A binder for this site on fas apoptotic inhibitory molecule 1 isoform X2, from Neoptera, faces a mixed chemical problem: a strand edge offers backbone hydrogen bonds, basic side chains flank it, and nonpolar residues spread from the strands onto neighboring helical surface. Nothing here is measured in a laboratory; the structures and the effect of every change are computed predictions.

Target sequence: MMMGDVVAFWDVPLSDGIHHIEFEHGTTSGKRIIRVNGKEVVHRDWMFKLVGDELFSVGSARCLIKVEPVGGFSYSYSLEVNGKSYQRFTEIQSKAIKTWIVHVRNETFRVVLEKDTLDVWANGKKLEVMHGLQILNELHLYIRTQHQTSIPVDHH

Starting minibinder: MSSYRRFMRRLYRRLKDYGPEEAKIIAIIAAFLLRGSPPPTEPDVEFYRRADDDGPYDEFVIRANGEEIIIRDADPPDDIPAEFLRFFRE

Co-folded model of the target and the binder:
């Protein structure tokens, strides 16, 4: 099979969305094209070196595509995200964020909670409305009082 | 905001055996999506544990103010108490 077109794909789950990465590699020309969500972010028409690394950004993440030889004009392609292998990054991400698919009024939303900050994202935008923050704060206070004794501590 | 606070508390209490963190977040999502109209005092909630070709998922259907909100958890917990499951039809 001719390997002059797209040779690798990755889906990178971030709080603002699932980002689709396409990598195109010319196995004889050294051509390299990286597309993120369909938009070219790296474009090299021809290169003497057929292998090597390409650094680029996806949202807040730093990504690295590694092109390594495996024999003849055959290559392996791997992605690192924020200095970790793709597999390790996705494992960490599954513990760091919780994702829900929400359907209402014939609309579908990806809703993300960042577990350490308690920030909530909907369809690529952080919820910045005062009502969202006020509701979250009131729920946290309610849960806390259900688990604590009623003896307040006054610190001057 | 007292109607939202009461709705969130009752929804949380209804769902806490599924997972306390999950119940809190589902209540927040529901309250946020119902913003702009006071929610009812009692949440109307259905729960379904399902599977498709992509694997298991849990689905919550929350009805309020003539609206239906469907929340899907594509990474459902393995261990939920049987008493929670008896509360809902599978």
């Amino acid at each position: 099979m001719m390997m002059g077109d797209v040779v690798a794909f990755w889906d990178v789950p971030l709080s603002d969305g699932i980002h689709h990465i396409e990598f195109e590699h010319g196995t004889t020309s050294g051509k390299r094209i990286i597309r993120v969500n369909g938009k070219e972010v790296v474009h090299r028409d021809w290169m003497f070196k057929l292998v090597g690394d390409e650094l680029f950004s996806v949202g807040s993440a730093r990504c690295l595509i590694k092109v390594e030889p495996v024999g003849g004009f055959s290559y392996s392609y791997s992605l690192e995200v924020n200095g970790k292998s793709y597999q390790r990054f996705t494992e960490i991400q599954s513990k760091a964020i919780k994702t829900w698919i929400v359907h209402v009024r014939n609309e579908t939303f990806r809703v993300v909670l960042e577990k350490d900050t308690l920030d909530v994202w909907a369809n690529g935008k952080k919820l910045e409305v005062m009502h969202g923050l006020q509701i979250l704060n009131e729920l946290h206070l309610y849960i806390r009082t259900q688990h604590q004794t009623s003896i307040p501590v006054d610190h001057h | 905001m007292s109607s939202y606070r009461r709705f969130m508390r009752r929804l949380y209490r209804r769902l806490k055996d599924y997972g306390p963190e999950e119940a809190k977040i589902i209540a927040i999502i529901a309250a946020f999506l119902l913003r702009g109209s006071p929610p009812p005092t009692e949440p109307d909630v259905e729960f379904y544990r399902r599977a498709d070709d992509d694997g298991p998922y849990d689905e919550f259907v929350i009805r309020a103010n003539g609206e239906e909100i469907i929340i899907r958890d594509a990474d459902p917990p393995d261990d939920i108490p049987a008493e929670f499951l008896r509360f809902f039809r599978e």

Below, residues numbered up to 90 belong to the binder, and higher numbers to the target. Each variant is made from, and compared with, the baseline, meaning the best design so far.

The first variant is I25V/I70M/I71A/D75E. Binder I25, in helix 2, rests on target W100; in strand 3, I70 pairs its backbone with H103 and I71 covers W100 and V102; loop residue D75 makes a backbone hydrogen bond to K98. The combination is predicted to destabilize the complex severely. No reliable binding geometry emerges, possibly because shortening both I25 and I71 strips nonpolar cover from W100.

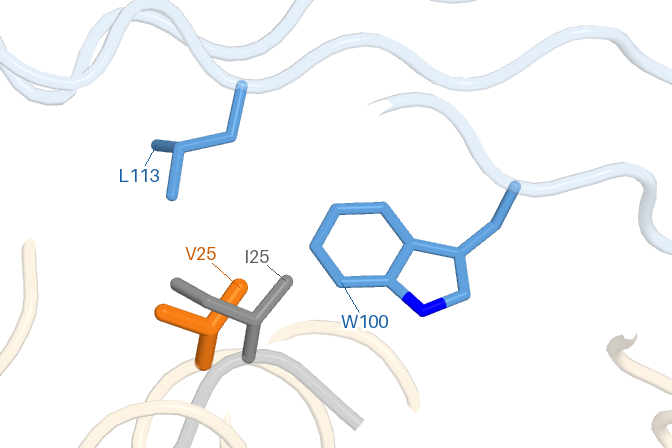
I25V near target W100 and L113, with the variant laid onto the baseline pose (old side chain gray, new orange, target residues blue). Each close-up shows one of several predicted models, with close polar atoms joined by dashes; the text goes by what most predictions agree on, which may be fewer bonds.

I28Y replaces a helix 2 isoleucine that lies against target L139. The change is computed to be neutral, and the baseline stands. The binder shifts and the tyrosine only grazes I135, suggesting that a ring can be accommodated without adding useful packing.

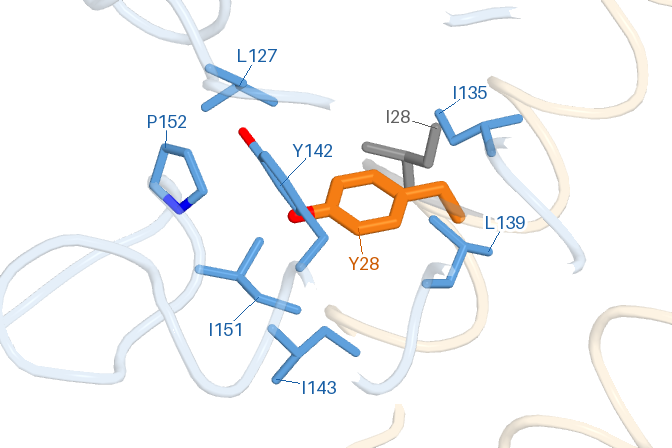
I28Y with target residues including I135, L139 and Y142.

D75E alone lengthens the loop residue that hydrogen-bonds to target K98. It is expected to make little difference and is not kept. The backbone bond survives, as does the negative charge, which points to the other three changes as the likelier trouble in the first variant.

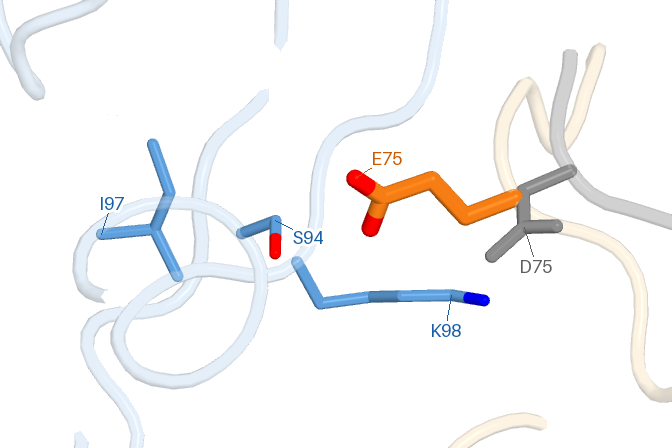
D75E beside target S94, I97 and K98.

In Y12R/I26M/E68P/I70F, helix 1 residue Y12 has no lasting partner, I26 in helix 2 brushes target W100, and strand residue E68 brushes H103 and V104, near the I70 pairing. This variant is a poorer predicted binder. F70 retains the H103 contacts, M26 leaves W100, and the shifted binder trades the D75 bond to K98 for one between A74 and T99. Proline, lacking a backbone NH, may disturb strand 3, although its effect is not isolated.

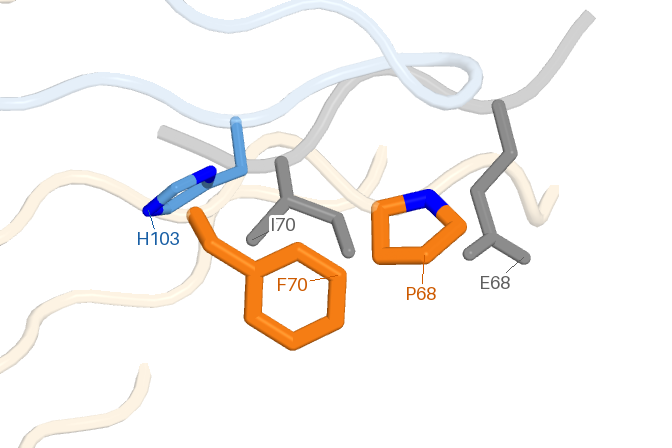
I70F and E68P near target H103.

F32M alters a helix 2 phenylalanine that makes no persistent contact with the target. The change is predicted to stabilize the complex and enters the baseline. In an adjusted pose, M32 meets target L127; its flexible chain plausibly reaches a nonpolar surface that the rigid ring cannot.

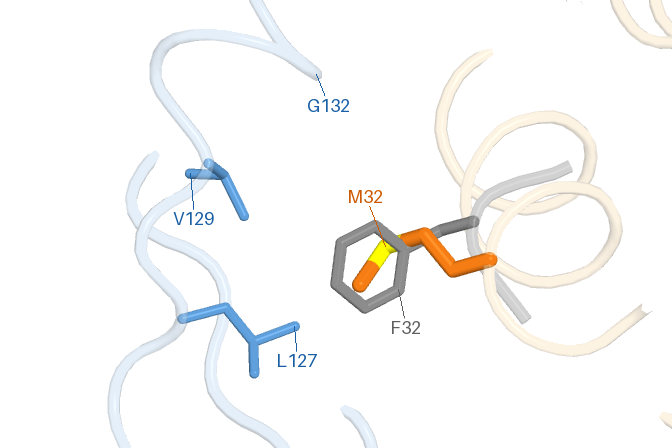
F32M with target L127, V129 and G132.

I69T puts a smaller, polar side chain in strand 3, where isoleucine sits against target V104. It is computed to be strongly unfavorable. T69 still touches V104, and the repositioned binder even gains contacts with L139 and R105. These apparently cannot repay the cost of placing a hydroxyl against nonpolar surface.

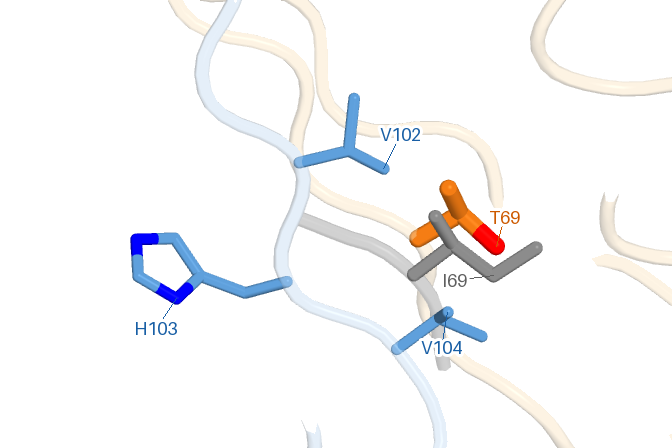
I69T alongside target V102, H103 and V104.

R9Y/I25T/D73N/D75K changes the unengaged R9 in helix 1, I25 on target W100 and L113, and two aspartates bonded to K98, with D73 forming a salt bridge. The set is expected to hurt. Y9 reaches Y142, I143 and Q146, but T25 loses L113 and both bonds to K98 disappear. Reduced charge complementarity and a more polar position 25 probably outweigh the new aromatic packing.

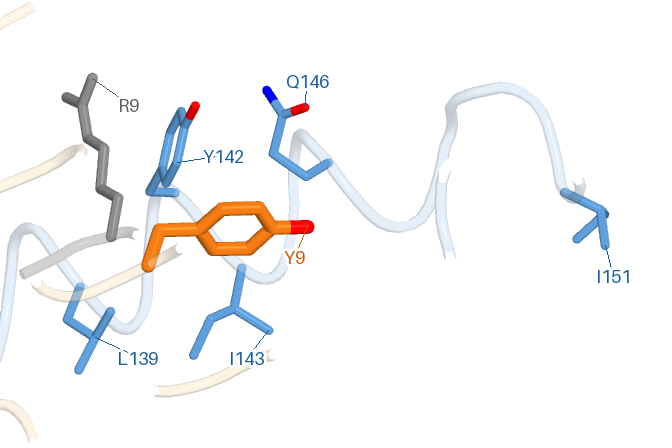
R9Y with target residues including Y142, I143 and Q146.

E22I removes a helix 2 glutamate in glancing contact with target K98 and W100. The result is a poorer predicted binder. I22 does settle against W100 as the pose moves, so the loss may reflect the removal of a negative charge near K98.

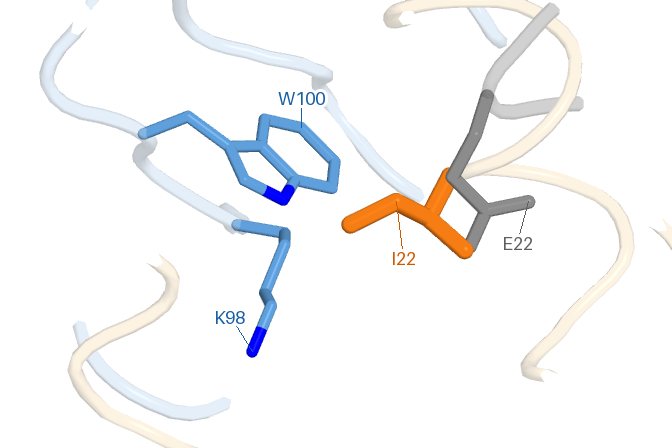
E22I next to target K98 and W100.

I28R introduces a charge where the baseline isoleucine now contacts target L136. A large destabilization of the complex is predicted. The arginine finds no stable partner and the binder shifts. Since tyrosine is tolerated here in the starting design, charge seems a likelier problem than size on this nonpolar patch.

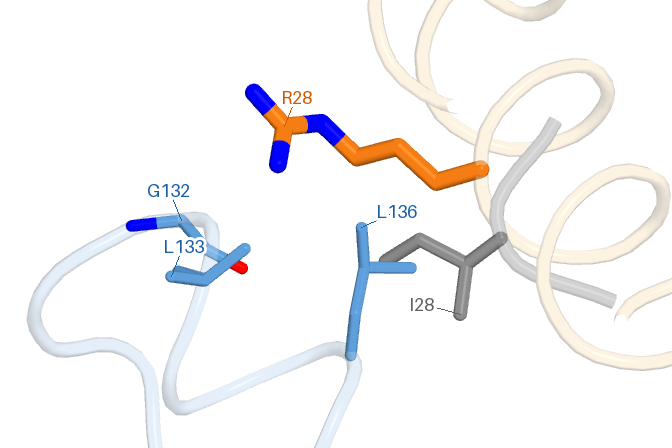
I28R near target G132, L133 and L136, with the old binder laid onto the new pose.

Y12F/E67Q/I70V/R72Y combines a change at the unengaged Y12 with three in strand 3, where E67 forms a salt bridge with target R105, and I70 and R72 pair with H103 and I101. Together they are expected to hurt greatly. Backbone pairing persists and Y72 lies across I101 and H103, but V70 loses its packing and Q67 offers R105 only a hydrogen bond. Either loss could contribute.

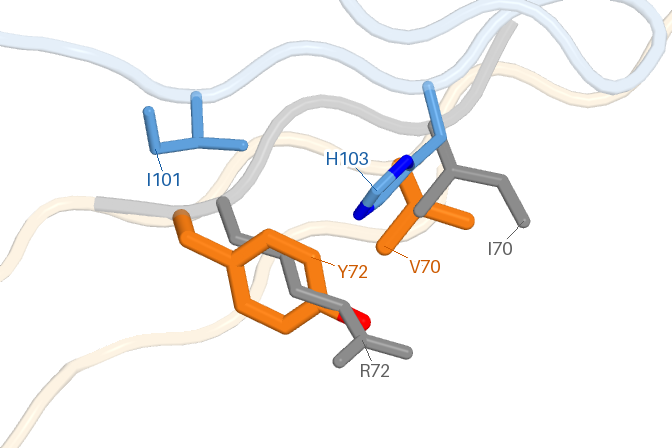
R72Y and I70V opposite target I101 and H103.

R9I/E21F/E67Q/I70A again alters the partners of target R105 and H103, along with two helical residues lacking regular contacts. The variant is computed to be unfavorable. I9 remains free and F21 gains L113 and L118, while the salt bridge again becomes a hydrogen bond and A70 keeps only its backbone pairing. The repeated pattern suggests that E67, I70 or both matter for their side chains.

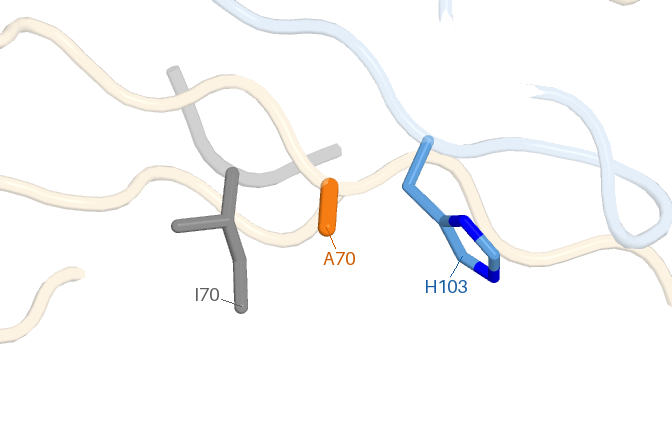
I70A beside target H103.

R35F replaces a binder loop arginine that sits close to the equally positive target R105. The change is predicted to destabilize the complex. F35 finds no consistent partner, and D73 slips off W100 in the altered pose. Any relief from repulsion may be outweighed by leaving a nonpolar ring unpaired.

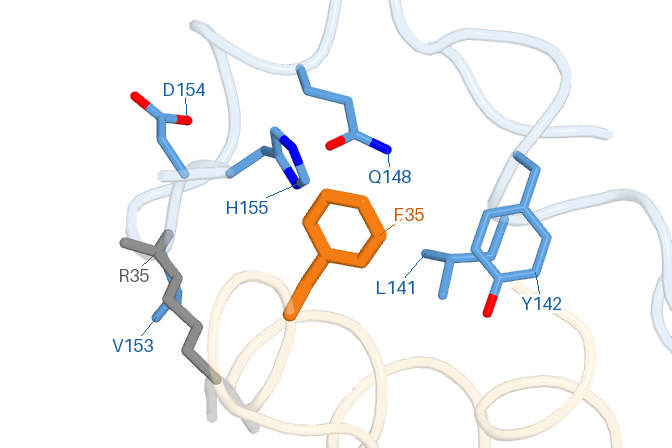
R35F with target residues including L141, Y142 and V153, with the old binder laid onto the new pose.

E67D/E68D/I71H/P76Q affects the salt bridge to target R105, the I71 packing on W100 and V102, and the light contacts of E68 with the target strand and P76 with K98. This is a much poorer predicted binder, with no dependable pose. A polar histidine in a nonpolar position and a shorter acid at 67 are plausible causes that cannot be separated.

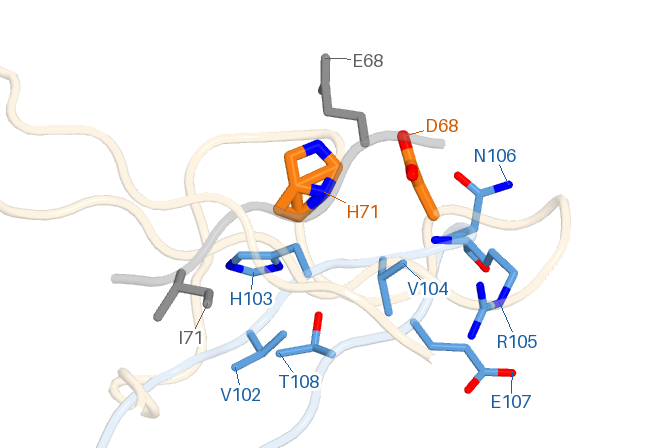
I71H and E68D along target V102 through T108, with the variant laid onto the baseline pose.

I80K places a lysine in a binder loop where isoleucine has no sustained target contact. It is computed to be favorable and joins F32M in the baseline. K80 does not engage the target either, but the pose changes: Y18 hydrogen-bonds to W100, I26 meets W100, I25 reaches V120, and R35 moves away from R105, although D73 leaves W100. The benefit appears indirect.

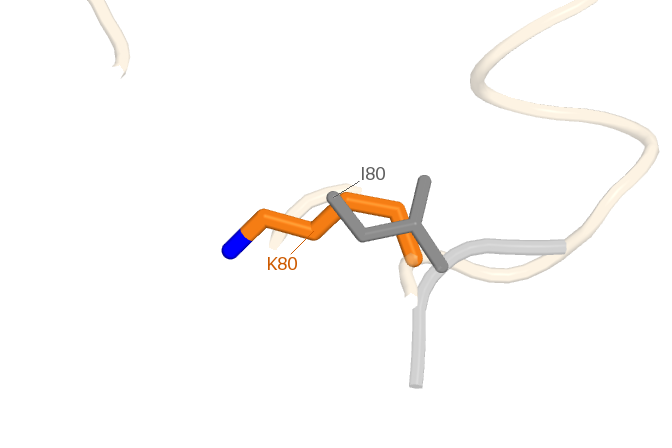
I80K, with no target residue close enough to be drawn.

E22T shortens the glutamate, which in this baseline leans on target W100. The change is expected to hurt. T22 still touches W100, but Y18 and I26 let go of it and I25 loses L113, despite gains at V102 and K98. Taken with E22I, this suggests that glutamate's charge or reach matters, or that β-branched residues suit this helix poorly.

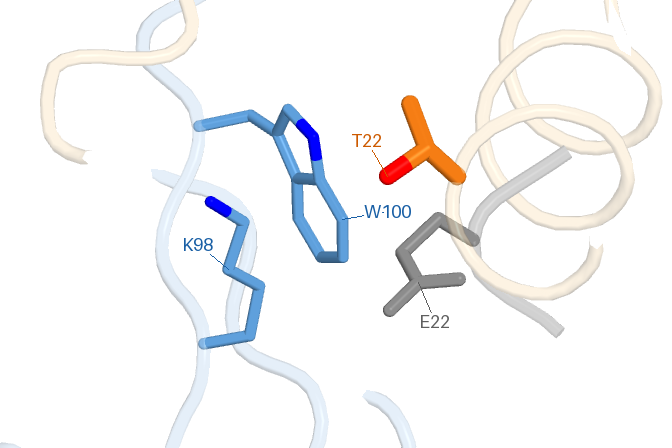
E22T near target K98 and W100.

A31E adds an acid in helix 2, at an alanine without a regular target partner. It is computed to be unfavorable. E31 gains no partner, while Y18 and I26 lose their hold on W100; the contacts do not show why.

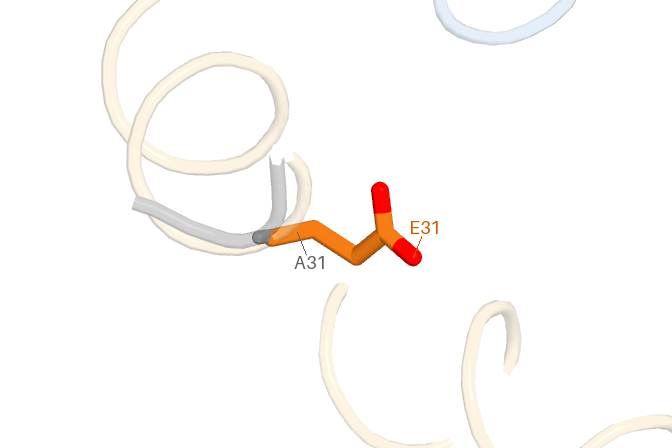
A31E, with no target residue within drawing range.

R5E/I29V/F87Y/E90Q changes R5 in helix 1, which touches target I135, I29 in helix 2, which touches V111, and two C-terminal residues outside the interface. The set is predicted to stabilize the complex and is kept. E5 retains I135 and adds a hydrogen bond to H131, V29 retains V111, and Y87 and Q90 stay unengaged. M8 now meets G132, and Y12 meets L139 and H140. Better seating of helix 1 is a reasonable explanation, though no single change can be credited.

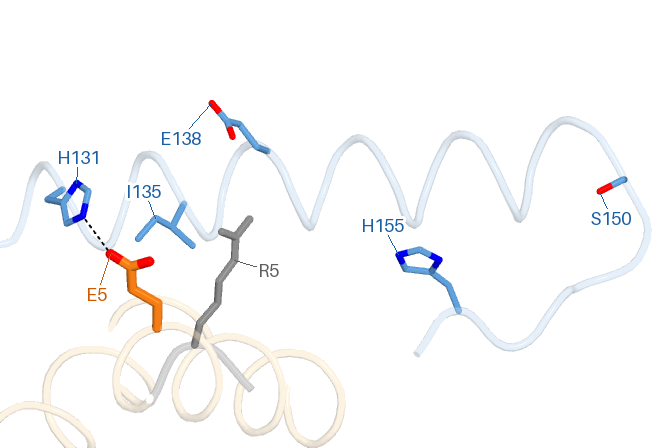
R5E with target residues including H131 and I135.

The best design overall carries R5E/I29V/F32M/I80K/F87Y/E90Q and is a far better predicted binder than the start, with a confidently modelled interface.

Final sequence: MSSYERFMRRLYRRLKDYGPEEAKIIAIVAAMLLRGSPPPTEPDVEFYRRADDDGPYDEFVIRANGEEIIIRDADPPDDKPAEFLRYFRQ

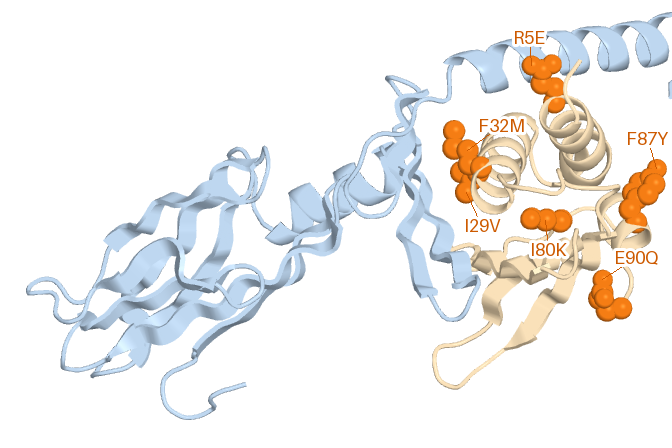
The whole final complex, with the target pale blue, the binder pale orange and side chains that differ from the start as orange spheres.

The predictions favor a binder that extends the target's sheet, pairing the backbones of positions 70, 72 and 74 with H103, I101 and T99. Isoleucines at 69 and 71 cover V104, V102 and W100, while acids at either end complement the target's charges: E67 for R105, and D73 and D75 for K98. Helix 2 supplies nonpolar side chains at 25, 26, 28, 29 and 33, with glutamate preferred at 22, and helix 1 lies along the target's helical surface, hydrogen-bonding through E5 and Y12. Methionine at 32 and lysine at 80 are also favored, though neither is a steady contact in the final model. The predictions disfavor threonine at 69, arginine at 28, glutamate at 31 and phenylalanine at 35. Less certainly, because those changes come in groups, they also disfavor replacing I25, I70 or I71, or neutralizing the salt-bridging acids, even when new packing appears elsewhere.